Fitting a nanobody to a Psychrobacter adhesin

This site on a surface-adhesin E family protein from Psychrobacter poses a mixed chemical problem. Leucine, isoleucine and aromatic side chains lie among aspartates and exposed backbone, so a binder has to cover greasy surface without stranding polar groups. All structures and binding effects here are computed, and none comes from a measurement.

The target sequence: MKKLAILAVAGLMSVTASAKNWALISQTSKADFYIDLDSIDFSGRYPQAFIKYAYNQVRMPAADGIKFNEAVVLHQFDCKSRPMRLKSLSVLYKLNGVVAYHVSSPDDWIIYYLGTASEDITKFICSY

The starting nanobody: QVQLQESGGGLVQAGGSLRLSCAASGSTSRIINIDWDRQAPGKQRELVATILKNGITNYADSVKGRFTISRDNAKNTVYLQMNSLKPEDTAVYYCNAYSISSSGRVVRYWGQGTQVTVSS

Predicted starting complex, target first:
Amino acid sequence: MKKLAILAVAGLMSVTASAKNWALISQTSKADFYIDLDSIDFSGRYPQAFIKYAYNQVRMPAADGIKFNEAVVLHQFDCKSRPMRLKSLSVLYKLNGVVAYHVSSPDDWIIYYLGTASEDITKFICSY
Amino acid sequence: QVQLQESGGGLVQAGGSLRLSCAASGSTSRIINIDWDRQAPGKQRELVATILKNGITNYADSVKGRFTISRDNAKNTVYLQMNSLKPEDTAVYYCNAYSISSSGRVVRYWGQGTQVTVSS
Repeated sequence: MKKLAILAVAGLMSVTASAKNWALISQTSKADFYIDLDSIDFSGRYPQAFIKYAYNQVRMPAADGIKFNEAVVLHQFDCKSRPMRLKSLSVLYKLNGVVAYHVSSPDDWIIYYLGTASEDITKFICSY
Repeated sequence: QVQLQESGGGLVQAGGSLRLSCAASGSTSRIINIDWDRQAPGKQRELVATILKNGITNYADSVKGRFTISRDNAKNTVYLQMNSLKPEDTAVYYCNAYSISSSGRVVRYWGQGTQVTVSS
């Protein structure tokens, strides 16, 4: 279960306001996925970028009942591992553009599944 | 570190077609995407089309179905095929690219622009 976190809205809104160059990078039957081109950063050990998950339906996390149709995720990518993998450092959930809640606890590294948006995104970042 | 040169603009009658080219040179292997933007006099610059390195394309609603962005990787050139042109497509068209600098930060490069004029 993801923890409900109280987040400073001004800081997150500043990040999302500066991230005006969302480019579509993958699509599924359930969601469009955008990358914030201005957020891409290869200066650290793991490249990172903001990815926006735009769901075509309102969704709810199972335990807390908070509705959302958008998630802005700060991902890190491990381009050197084989297979390549990614993790989320934080997730900002939104409903119709309004912040619903924020998860600031990093997940573990995951290996993407073939034919998924995570594959498209990871291969895109790791092609550099 | 990246240079972009547009070409192919000109005067065309409404309903006509033009193909714009954006030739990229310099450190092209680190280009993330190439966009076409346009700016009409007195108006804000607007995104027209984008092509990512992985080939995914995006279009403004105003040009969907009429414009096609494509890339020839061997020539480091991106094209904008513009069909069914309307007077409201009149603008300076700019090629621009995001590229990863040597520091790992993303930097944006712009071409000089090419004029497209659509007469009624």

Numbering runs sequentially along each chain, with no antibody scheme. Each candidate is built on the running best, initially the starting nanobody, and compared with it. Replacements are always in the binder.

Gain, loss or no change from I to V at position 31 in CDR1, with N to F at position 58 in CDR2? Prediction: a large loss. Binder I31 only grazes target Y128, while N58 rests on target L24 and hydrogen-bonds to its backbone. Phenylalanine cannot make that bond, a plausible cost, but the candidate has no reliable pose and the replacements cannot be judged separately.

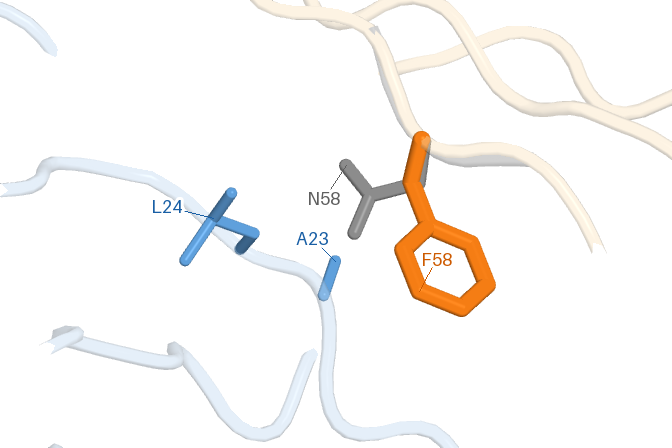
N to F at position 58, laid onto the earlier pose near target A23 and L24, with the old side chain gray, the new one orange and the target blue. Each close-up shows one of several predicted models, with close polar atoms joined by dashes; a bond that most other predictions lack is treated as absent in the text.

Is N to D at position 58 alone worth pursuing for binding? Prediction: no, it binds far worse. No convincing pose emerges. Aspartate keeps asparagine's shape but trades a hydrogen-bond donor for a negative charge, which suggests that the backbone of target L24 needs the amide.

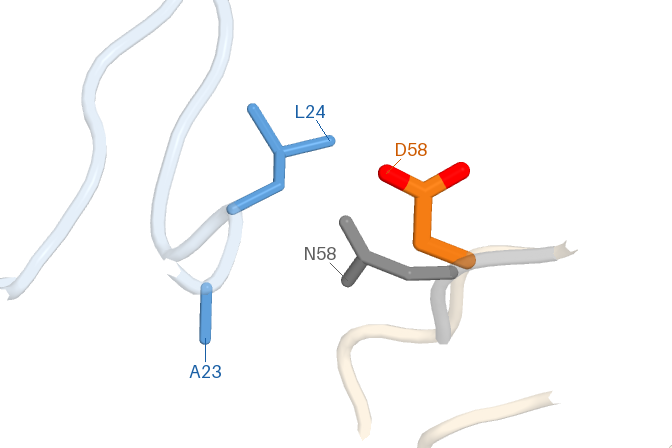
N to D at position 58, laid onto the earlier pose near target A23 and L24.

With I to S at position 31 and Y to W at position 98 in CDR3, would the complex be more or less stable? Prediction: much less stable. Binder Y98 hydrogen-bonds to target N21 and D38 and lies against L37 and D38. Tryptophan is bulkier and lacks the hydroxyl, while serine removes greasy bulk near target Y128. Without a dependable pose, either could be responsible.

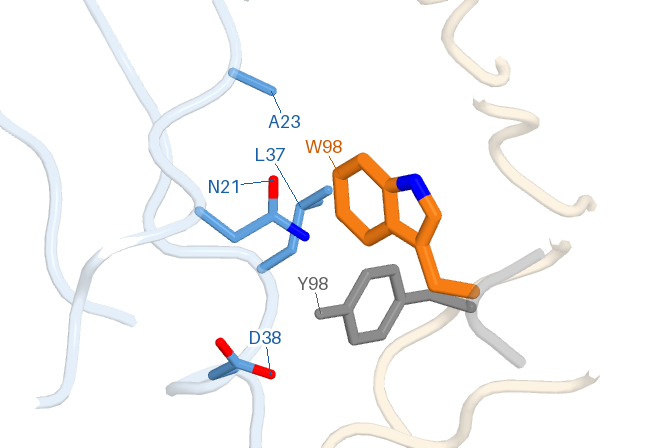
Y to W at position 98, laid onto the earlier pose near target N21, A23, L37 and D38.

Does I to T at position 34 in CDR1 make a better binder than the running best? Prediction: no, they are on par. Neither side chain makes lasting contact with the target, which probably explains the indifference. The starting design stays.

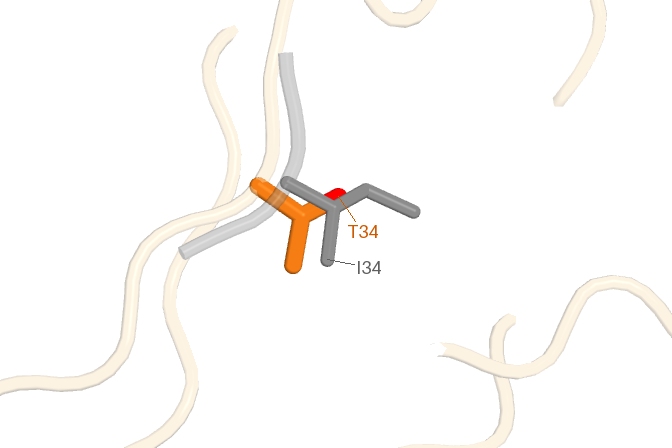
I to T at position 34, with no target residue close enough to draw.

Is G to I at position 104 in CDR3 tolerated without loss of affinity? Prediction: no, much affinity is lost. Binder G104 pairs backbone to backbone with target F42 through a hydrogen bond, and the candidate finds no credible pose. Glycine allows close approach and unusual backbone angles, and a branched side chain may deny both.

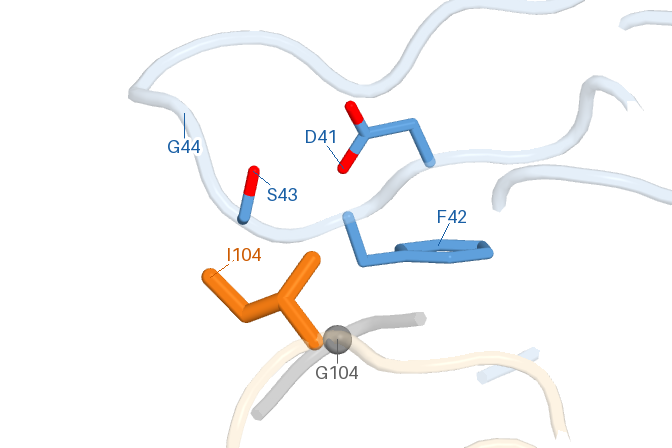
G to I at position 104, laid onto the earlier pose near target D41, F42, S43 and G44.

What would you expect from V to A at position 106 in CDR3? Prediction: much weaker binding. Binder V106 sits against target I40, and with alanine the pose becomes uncertain. The missing methyl groups probably leave too little to cover that hydrophobic side chain.

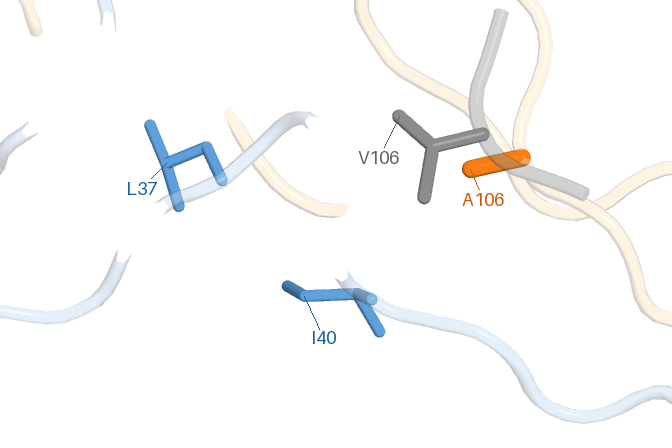
V to A at position 106, near target L37 and I40.

Gain, loss or no change from S to T at position 29 in CDR1? Prediction: essentially no change. The serine has no steady contact, and threonine merely brushes target Y128. Packing on target L24 passes from binder N58 to I56, apparently an even trade. The replacement is not kept.

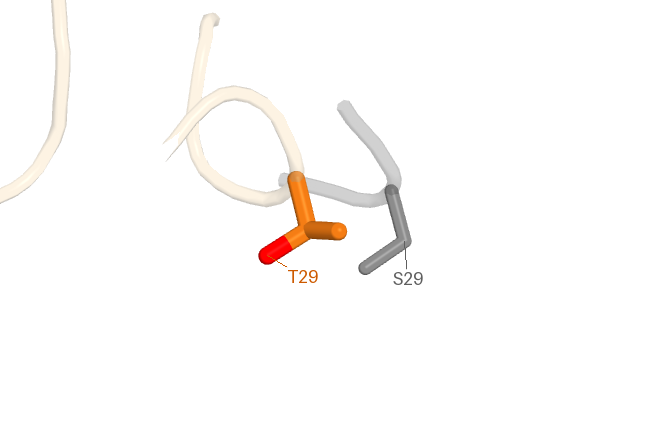
S to T at position 29, with no target residue close enough to draw.

Is N to S at position 33 in CDR1, with S to H at position 99 in CDR3, worth pursuing? Prediction: yes, it binds better. Position 33 skims target L37 before and after, and position 99 has no steady contact either way. Binder L52 gains packing on L37, but the contacts do not reveal which replacement helps. Both enter the running best.

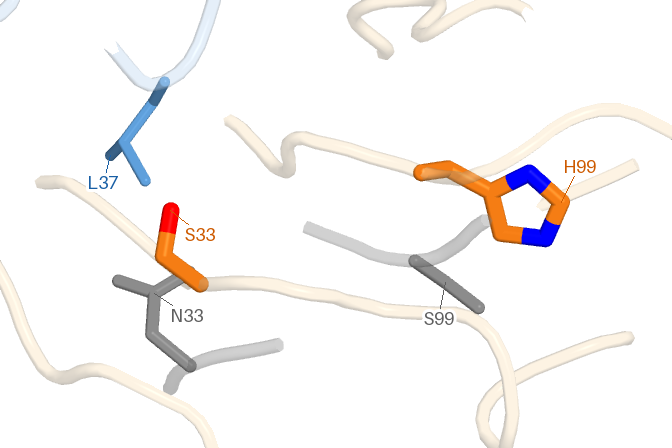
N to S at position 33 and S to H at position 99, with target L37.

With Y to R at position 98, would the complex be more or less stable? Prediction: much more stable. Arginine gives up tyrosine's hydrogen bond to target N21, but still lies along L37 and D38 and forms a salt bridge with D38. Binder R108 now bridges to D38 too. Arginine's greasy stem and charged tip seem well matched to a leucine beside an aspartate. R98 is carried forward.

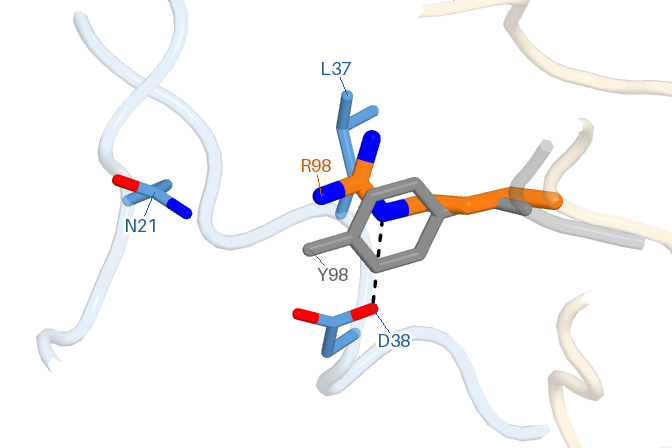
Y to R at position 98, near target N21, L37 and D38.

Does S back to N at position 33, with S to D at position 102 in CDR3, beat the running best? Prediction: no, they are about level. N33 packs more fully on target L37, and position 102 stays out of steady contact. Binder I32 gains packing on target I40 and F124, while R108 loses its salt bridge to D38, so the effects may cancel. Neither replacement is kept.

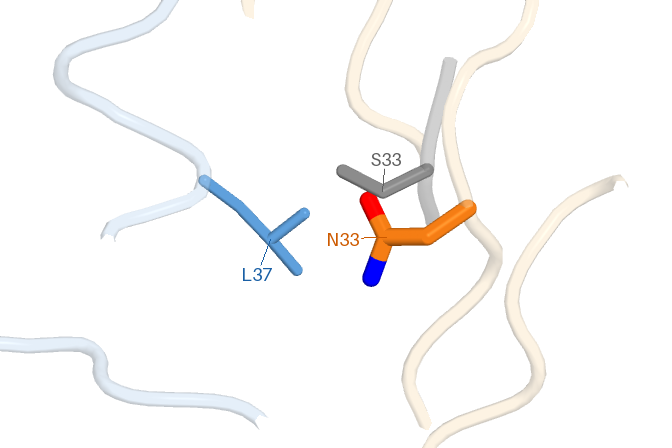
S to N at position 33, near target L37.

Is N to V at position 58, with R to Y at position 108 in CDR3, tolerated without loss of affinity? Prediction: no, affinity falls sharply. Binder N58 packs on target A23 and L24 and bonds to the L24 backbone, whereas valine only grazes L24. Y108 hydrogen-bonds to and packs on target D38 in place of the salt bridge. Both may contribute, though the earlier results at 58 make the missing amide a likely suspect.

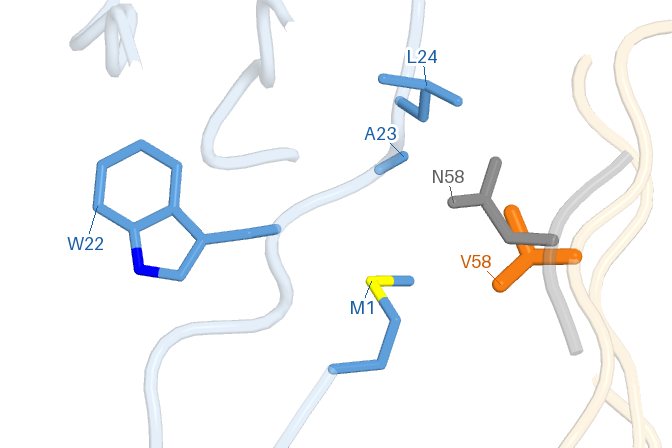
N to V at position 58, near target M1, W22, A23 and L24.

What would you expect from L to S at position 52 in CDR2, with R to K at position 105 in CDR3? Prediction: far weaker binding. Binder L52 spans target L37 and F124, but serine reaches only F124. Lysine preserves the salt bridge to target D41 and adds contact with S43. That points toward lost hydrophobic cover at 52, although neither replacement is tried alone.

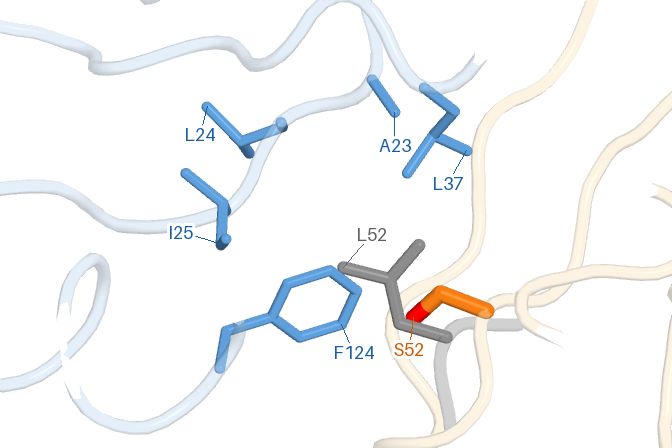
L to S at position 52, near target A23, L24, I25, L37 and F124.

Gain, loss or no change from I to F at position 31? Prediction: a gain. In the running best, I31 has no steady contact, whereas F31 hydrogen-bonds to target Y128 through its own backbone. Binder R30 picks up packing on Y128, I32 trades Y128 for I40, and K53 bonds to the backbone of target F124. The ring may therefore help by resettling the loop. F31 joins the running best.

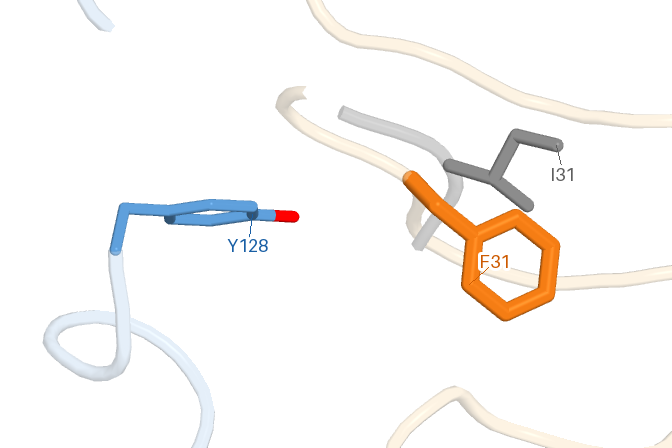
I to F at position 31, near target Y128.

Is I to R at position 32 in CDR1, with N to Y at position 58, worth pursuing? Prediction: no, it binds far worse, with no trustworthy pose. Arginine brings a charge to where binder I32 covers target I40 and F124, and tyrosine removes the amide that bonds to the backbone of target L24. Either could be enough.

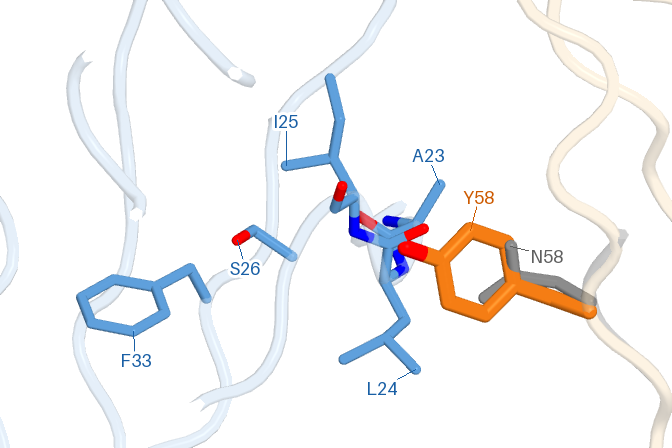
N to Y at position 58, laid onto the earlier pose near target A23, L24, I25, S26 and F33.

With I to T at position 56 in CDR2, would the complex be more or less stable? Prediction: less stable. Binder I56 rests on target I25, while the smaller, more polar threonine only brushes L24. Binder K53 also loses hydrogen bonds to target F124 and Y128, and I100 loses contact with I40, suggesting that the loosening spreads. I56 stays.

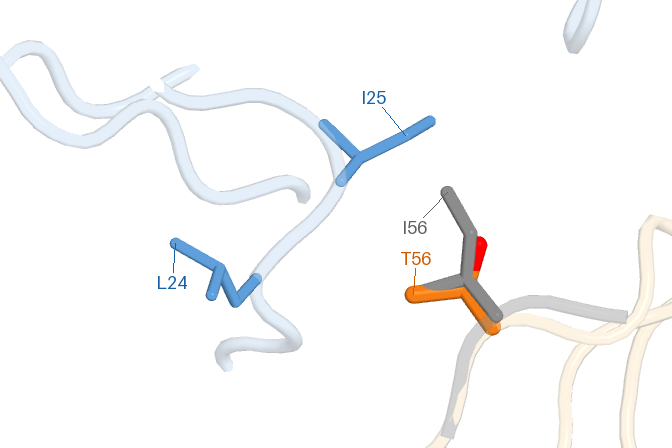
I to T at position 56, near target L24 and I25.

The best design overall carries F31, S33, R98 and H99. It has a confidently modelled interface and is predicted to bind far better than the start.

Its sequence: QVQLQESGGGLVQAGGSLRLSCAASGSTSRFISIDWDRQAPGKQRELVATILKNGITNYADSVKGRFTISRDNAKNTVYLQMNSLKPEDTAVYYCNARHISSSGRVVRYWGQGTQVTVSS

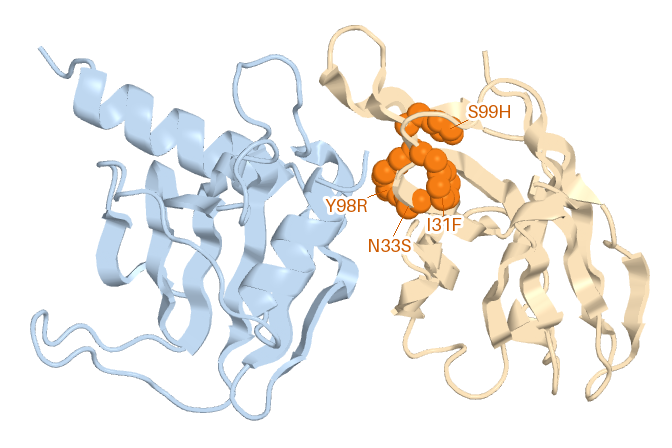
The final complex, with the target pale blue, the binder pale orange and side chains that differ from the start as orange spheres.

For this target, the predictions favor substantial hydrophobic side chains at binder positions 32, 52, 56, 100 and 106, covering target I25, L37, I40, F42, F124 and Y128. They favor arginine at 98 against target D38, and phenylalanine at 31, where the CDR1 backbone meets Y128. Binder K53 adds hydrogen bonds around target F124 and Y128, and R105 pairs with D41, though neither is probed alone. S33 and H99 are supported only as a pair.

The target's backbone appears just as selective, favoring asparagine at binder position 58 beside L24 and glycine at 104 beside F42. The predictions argue against losing that amide, adding bulk at 104, or putting smaller or more polar side chains at the hydrophobic contacts.